User: How can a small protein hold on to a site made largely of loops, where charged and polar side chains mingle with a few greasy ones? The target is a MarR family transcriptional regulator from Vibrio, and the binder is an 87-residue minibinder.

Target sequence: MAPRNYYTLPEIVFCTYIARFGRSQFDENDISEFSGRSLSSIKMKVQNIASMIDEAGYQASNQVSLLTGRTTGEKGRKTNWDDVCPLLNLGQSELLNKCSELGIKAR

Starting binder: MTKEEVKEEIKNAIMWASIADSEKRAEEVFEVYASEMDKKDLRVARDILKYYIKNPKELSKELLGPDEANYKLNAELLLKIVERRLQ

The two are predicted to dock like this:
Amino acid sequence: MAPRNYYTLPEIVFCTYIARFGRSQFDENDISEFSGRSLSSIKMKVQNIASMIDEAGYQASNQVSLLTGRTTGEKGRKTNWDDVCPLLNLGQSELLNKCSELGIKAR
Amino acid sequence: MTKEEVKEEIKNAIMWASIADSEKRAEEVFEVYASEMDKKDLRVARDILKYYIKNPKELSKELLGPDEANYKLNAELLLKIVERRLQ
């Protein structure tokens, strides 16, 4: 059985930056180039994270649509919350520095 | 739903499963998508999924990414769920 290609911690950190602060420094294409994951998946992950952030009472970027899930079973759209939650306490510059340390190329 | 609408739902389901953090979560996603399809839509979905399983490069192109094997696995899992609901 081939292992499922789960999101890595760097990918989650990069997606969380976009979900919180938008696309001015890098965007989903940059994440796709970094990791080789499809652009469509990354856009959906960003939207899922934005929804989780909003649901938790934190401010998500207004540049990102919220993806809350479908009507039945919708509360199950939390993915990687244990990795996202600690990032919500970082300011914009702190989180951007973390993204840079993990290797994303900013504009 | 039209054939194109069913196709878009399949692609959305595969993408949702691609961000899941467990196999059980991926299956839950697929059950939600399949539960919204009537028998006619499920038959269309079955045929589309069989095509993608035989042509994983085409699915990967439409999802703008090179992760063919992962998308094929998701399509196979979704097909099992669709076929179960057709019985």

Expert: In general, it has to cover nonpolar surface while giving new partners to the polar groups it takes away from water. Every structure and binding effect discussed here is a model prediction, and none is an experimental result. All edits are to the binder, and each round is compared with the parent sequence, the best design up to that point.

User: What happens with Tyr33 to Arg, in helix 2?

Expert: The starting binder has no reliably predicted placement, so Tyr33 has no assignable partners. The modelled interface is essentially unchanged. The placement stays uncertain with arginine, and the edit is not kept.

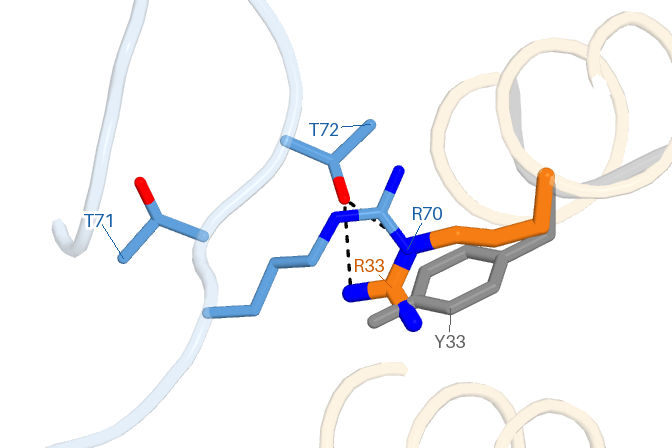
Tyr33 to Arg near target Arg70, Thr71 and Thr72, with the old binder laid onto the new pose, the old side chain gray, the new one orange and target residues blue. The close-ups each come from a single predicted structure, whose polar contacts are dashed; only those that persist from model to model count as bonds in the text.

User: And Ile19 to Leu, in helix 1?

Expert: Ile19 likewise has no definite contacts, and the modelled interface stays about level. Isoleucine is retained. Since neither version settles on the target, this round says little about what the position prefers.

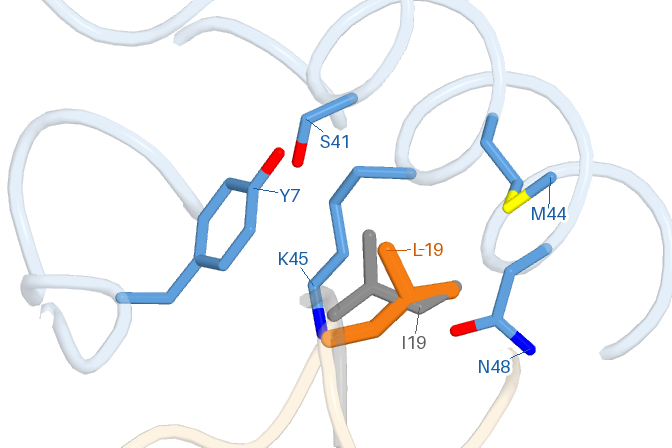
Ile19 to Leu, beside target Tyr7, Met44, Lys45 and Asn48.

User: What about Pro66 to Gly?

Expert: Pro66 lies in a binder loop, with no established partner. The modelled interface improves, and Gly66 enters the parent sequence. The binder now has a defined placement, though Gly66 only grazes target Ser38. Removing proline's rigid ring probably frees the loop to take a more suitable shape.

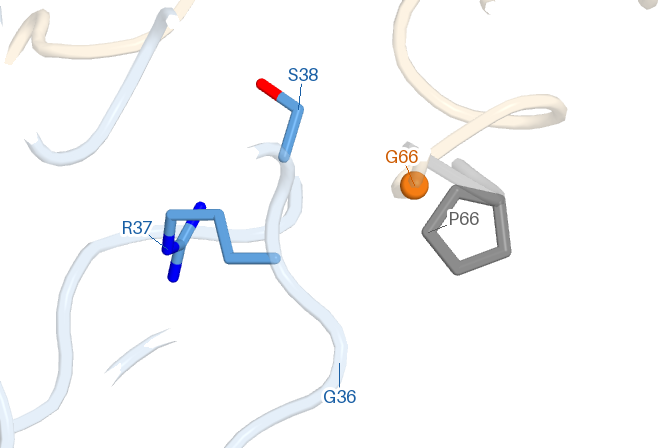
Pro66 to Gly, near target Gly36, Arg37 and Ser38.

User: How does Ile19 to Val fare?

Expert: Ile19 now nestles against target Tyr7, Met44, Lys45 and Asn48, and its backbone hydrogen-bonds to that lysine. The modelled interface deteriorates sharply, and no dependable placement remains. Valine keeps the branching but is a carbon shorter, so it may underfill this patch.

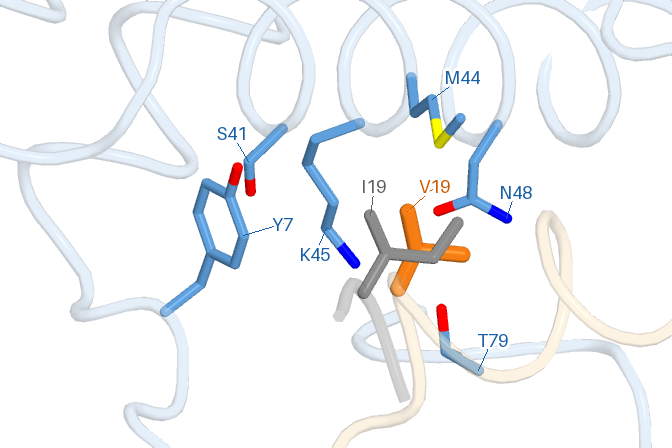
Ile19 to Val, with target Tyr7, Met44, Lys45 and Asn48.

User: What if Trp16 to Val comes with Asn70 to Leu?

Expert: Trp16, in helix 1, rests on target Met44, Leu67 and Arg77, while Asn70, in helix 5, brushes target Arg4 and Asn5. The modelled interface deteriorates greatly, leaving the binder's position unresolved. Losing the broad indole ring is a plausible cause, but the two edits cannot be separated.

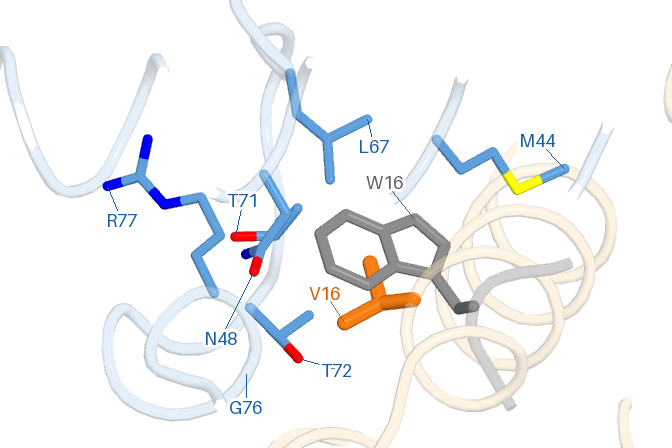
Trp16 to Val, near target Met44, Leu67 and Arg77.

User: And Leu64 to Gly?

Expert: This loop leucine makes only glancing contact with target Ser40. The modelled interface improves, so Gly64 is carried forward. Glycine touches that serine just as lightly, but binder Asp67 now lies against target Ser38 and hydrogen-bonds to its side chain and backbone. A more flexible loop may let this neighbour reach the target.

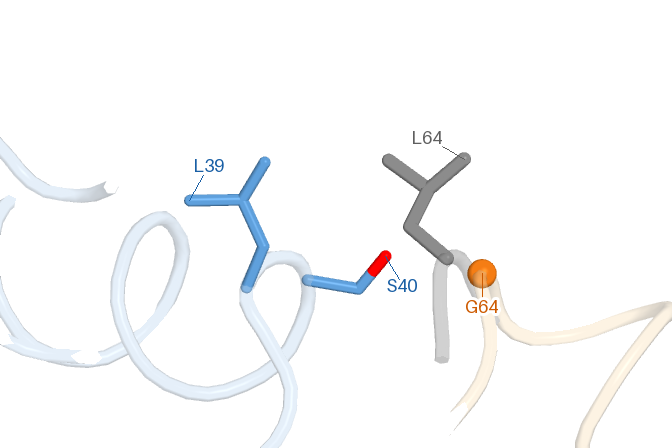
Leu64 to Gly, beside target Leu39 and Ser40.

User: What does Ile19 to Thr do?

Expert: Ile19 still sits among target Tyr7, Met44, Lys45 and Asn48. With threonine the modelled interface deteriorates severely, and the docking becomes uncertain. A shorter side chain bearing a hydroxyl probably suits this carbon-rich contact poorly.

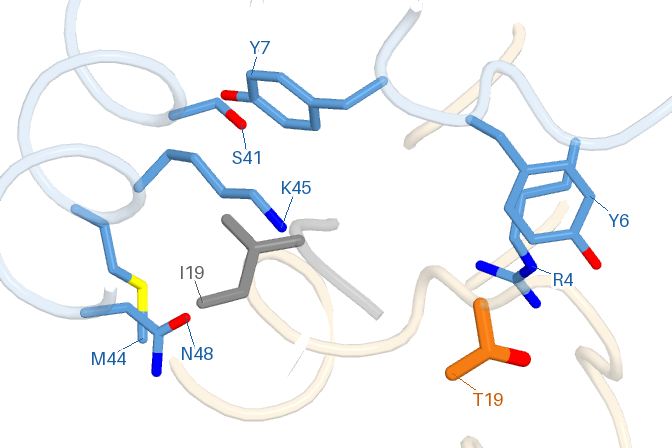
Ile19 to Thr, laid onto the earlier design's pose near target Tyr7, Met44, Lys45 and Asn48.

User: How about Trp16 to Glu together with Glu36 to Lys?

Expert: Trp16 covers target Met44, Leu67 and Arg77, and Glu36, in helix 2, forms a salt bridge with target Arg70. The modelled interface deteriorates. The new Glu16 pairs with that arginine, but Lys36 merely skims target Thr71, and binder Glu9 loses its own bridge to target Arg70. The new ion pair apparently cannot make up for the lost packing and charge pairing, though neither edit can be blamed alone.

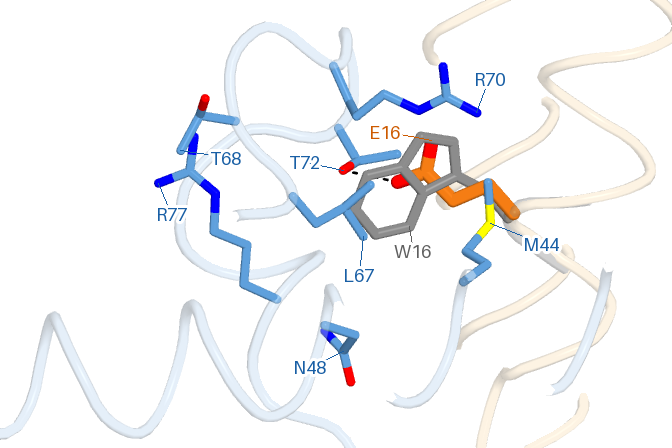
Trp16 to Glu, with target Met44, Leu67, Arg70 and Arg77.

User: What follows from Asn70 to Tyr?

Expert: In the current parent sequence, Asn70 leans on target Asn5 and hydrogen-bonds to its backbone. Here the modelled interface deteriorates. Tyrosine contacts target Arg4 and Asn5 and hydrogen-bonds to the arginine, while binder Trp16 gains target Thr68 and Gly69. The lost backbone bond may matter more than these gains, but the contacts give no clear explanation.

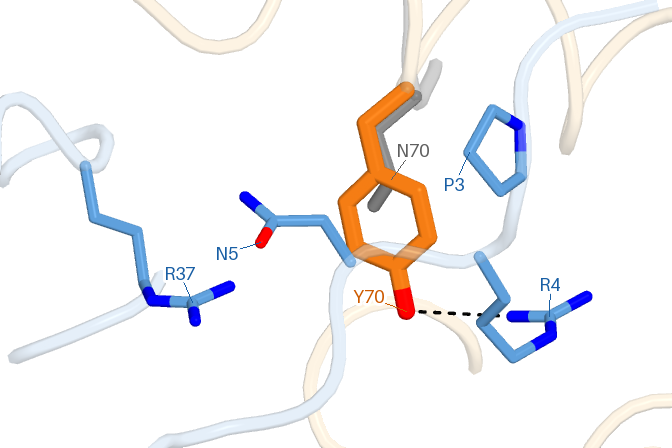
Asn70 to Tyr, beside target Arg4 and Asn5.

User: And Asp21 to Met?

Expert: Asp21, in the loop after helix 1, meets target Thr79 and Asn80 and hydrogen-bonds to the latter's backbone. The modelled interface deteriorates steeply, with no trustworthy placement left. Methionine lacks the short carboxylate that probably pins this loop to the target.

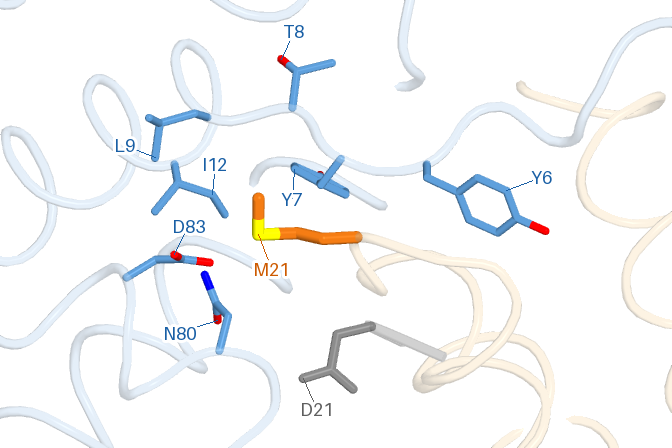
Asp21 to Met, near target Tyr7, Leu9 and Asn80.

User: What about Gly65 to Gln plus Tyr71 to Gln?

Expert: The loop residue Gly65 grazes target Ser38, while Tyr71, in helix 5, presses on that serine and hydrogen-bonds to it. The modelled interface deteriorates greatly. Gln65 still only grazes the serine, Gln71 finds no lasting partner, and binder Glu23 loses its salt bridge to target Arg4. Both a stiffer loop and the missing ring could contribute.

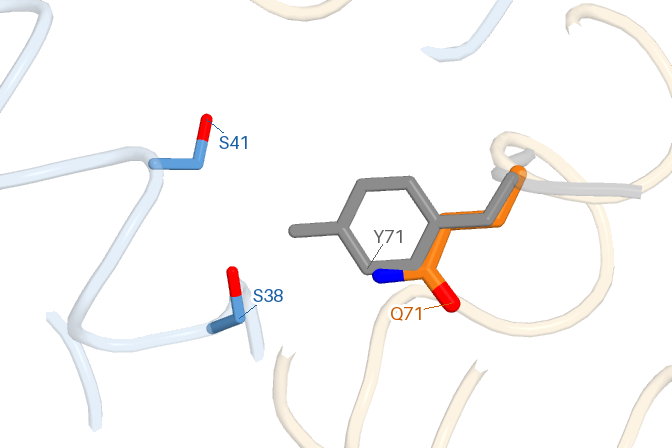
Tyr71 to Gln, with target Ser38 and Ser41.

User: How does Gly66 to Leu compare?

Expert: Gly66 has only faint contact with target Ser38. The modelled interface holds about steady, and glycine stays. Leucine lies against target Arg37 and Ser38, while binder Asp67 loses a hydrogen bond to the serine. That leucine is tolerated suggests the earlier gain here comes from removing proline, with no special need for glycine.

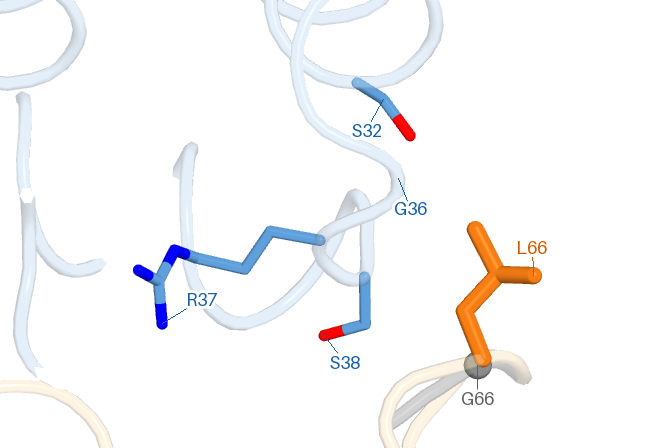
Gly66 to Leu, beside target Arg37 and Ser38.

User: What happens with Ile19 to Gly?

Expert: Ile19 occupies the patch formed by target Tyr7, Met44, Lys45 and Asn48. The modelled interface deteriorates sharply, and the binder has no settled position. Glycine offers no side chain for packing and may also loosen helix 1.

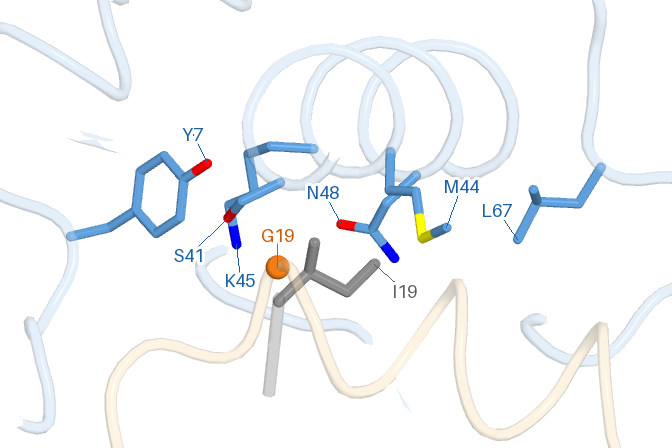
Ile19 to Gly, near target Tyr7, Met44, Lys45 and Asn48.

User: And Ile19 to Pro?

Expert: Besides that packing, Ile19 makes its backbone hydrogen bond to target Lys45. Again the modelled interface deteriorates severely and the placement is unreliable. Proline cannot match isoleucine's shape and probably distorts the helical backbone.

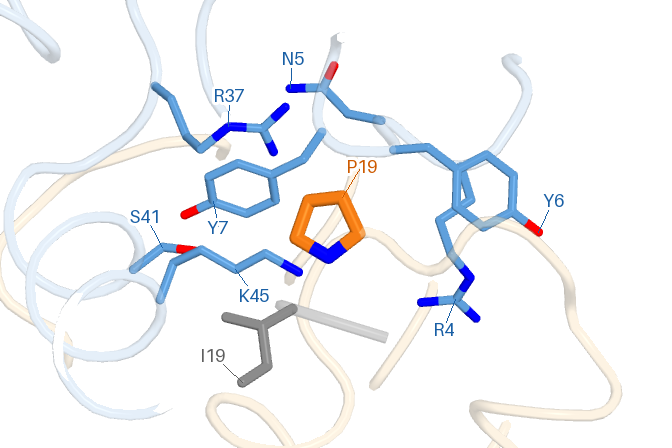
Ile19 to Pro, laid onto the earlier design's pose near target Tyr7, Ser41 and Lys45.

User: What comes of Arg25 to Lys with Leu63 to Arg?

Expert: Arg25, in helix 2, hydrogen-bonds to the backbone of target Thr72, Gly76 and Lys78. Leu63, in helix 4, bonds through its own backbone to target Ser40. With this pair the modelled interface deteriorates. Arg63 keeps that bond, while Lys25 instead bonds to the backbone of target Lys75 and touches target Gly76. Lysine may be unable to span several carbonyls as arginine can, although the edit at binder position 63 could also count.

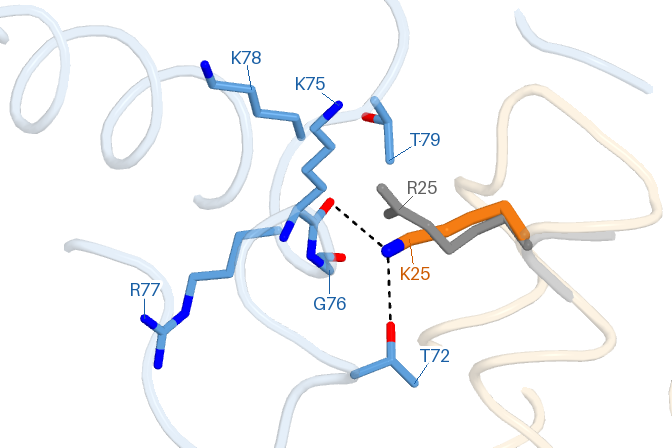
Arg25 to Lys, with target Thr72, Lys75, Gly76 and Lys78.

User: How about Glu23 to Lys?

Expert: Glu23, in helix 2, forms a salt bridge with target Arg4 and a backbone hydrogen bond to target Tyr6. The modelled interface deteriorates greatly, and no clear docking survives. Reversing the charge likely turns attraction to the arginine into repulsion.

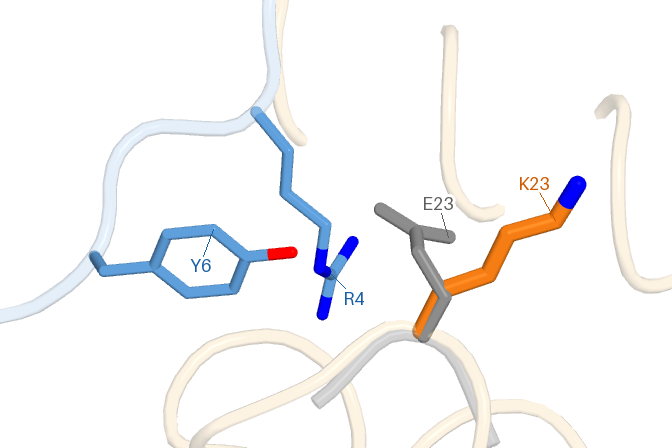
Glu23 to Lys, beside target Arg4 and Tyr6.

User: What does Tyr71 to Val do?

Expert: Tyr71 both rests on target Ser38 and hydrogen-bonds to it. The modelled interface deteriorates. Valine makes no persistent contact, and binder Asp67 also loses its hold on that serine. Like glutamine, valine seems unable to replace the long aromatic side chain, which may also support the neighbouring loop.

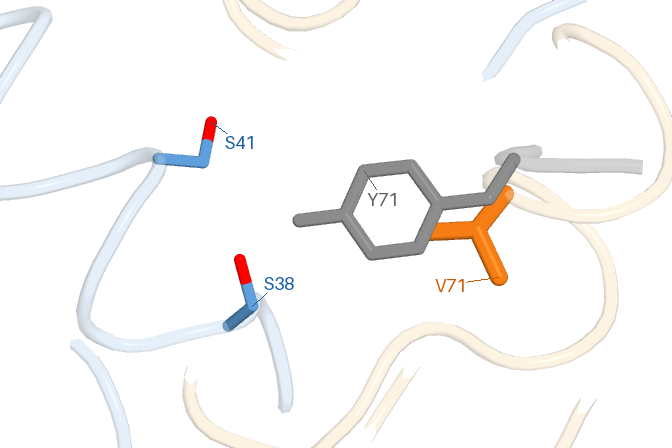
Tyr71 to Val, near target Ser38 and Ser41.

User: And Glu23 to Asn?

Expert: Glu23 pairs with target Arg4 and bonds through its backbone to target Tyr6. The modelled interface deteriorates steeply. Asparagine touches target Met1 and hydrogen-bonds to target Arg4, while binder Asp67 loses a bond to target Ser38. Taken with the lysine result, this suggests the position needs negative charge, and perhaps glutamate's reach.

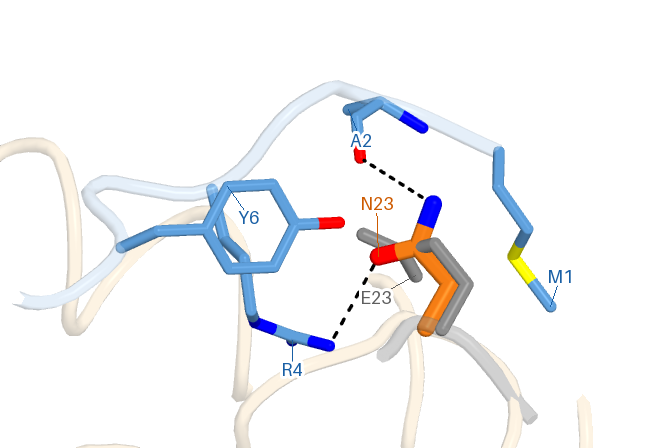
Glu23 to Asn, with target Met1, Arg4 and Tyr6.

User: What about Val29 to Ile together with Phe30 to Glu?

Expert: Both sit in helix 2, where Val29 touches target Thr72 and Phe30 has no stable target partner. The modelled interface improves, and both edits join the parent sequence. Ile29 makes no lasting target contact, but Glu30 forms a salt bridge with target Arg4. Binder Ala26 also meets that arginine, and binder Trp16 extends onto target Thr68 and Gly69. Hydrogen bonds from binder Ser18 to target Ser41 and from binder Asp67 to target Ser38 are lost. The added ion pair is a plausible reason for the gain, but neither edit appears alone.

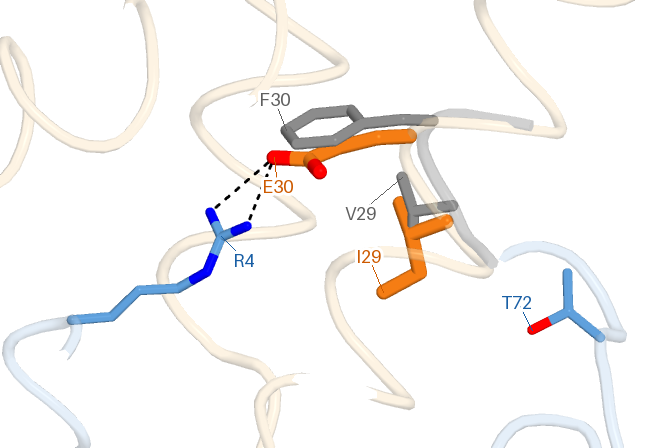
Val29 to Ile and Phe30 to Glu, near target Arg4 and Thr72.

User: Which design ranks highest overall?

Expert: The one combining Val29 to Ile, Phe30 to Glu, Leu64 to Gly and Pro66 to Gly. Its modelled interface improves greatly on the start and is confidently predicted.

Its sequence is: MTKEEVKEEIKNAIMWASIADSEKRAEEIEEVYASEMDKKDLRVARDILKYYIKNPKELSKELGGGDEANYKLNAELLLKIVERRLQ

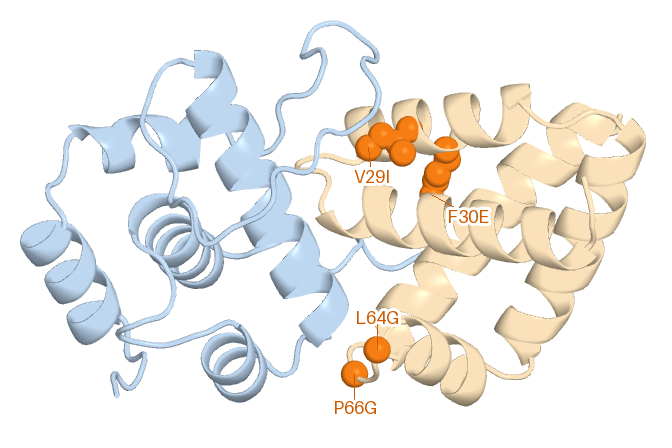
The whole final complex, with the target pale blue, the binder pale orange and side chains that differ from the start as orange spheres.

User: So what does this target want from a binder?

Expert: The predictions favor a nonpolar centre on helix 1, with binder Met15, a broad Trp16 and Ile19 gathered around target Met44. Around it they favor acidic side chains: binder Glu23 and Glu30 facing target Arg4, and binder Glu9 and Glu36 facing target Arg70. Short polar residues, binder Asp21 and Asn70, bond to the target backbone, and binder Tyr71 brings a ring and hydroxyl to target Ser38. Binder Leu73 and Leu77 help cover target Met1, though no round tests them. The loop before helix 5 does best with glycine at position 64 and without proline at 66.

The predictions disfavor a smaller, polar or backbone-distorting replacement for binder Ile19, loss of the acid at binder position 21 or 23, and a small side chain in place of binder Tyr71. They also suggest that extra packing need not repay the loss of a well-placed hydrogen bond.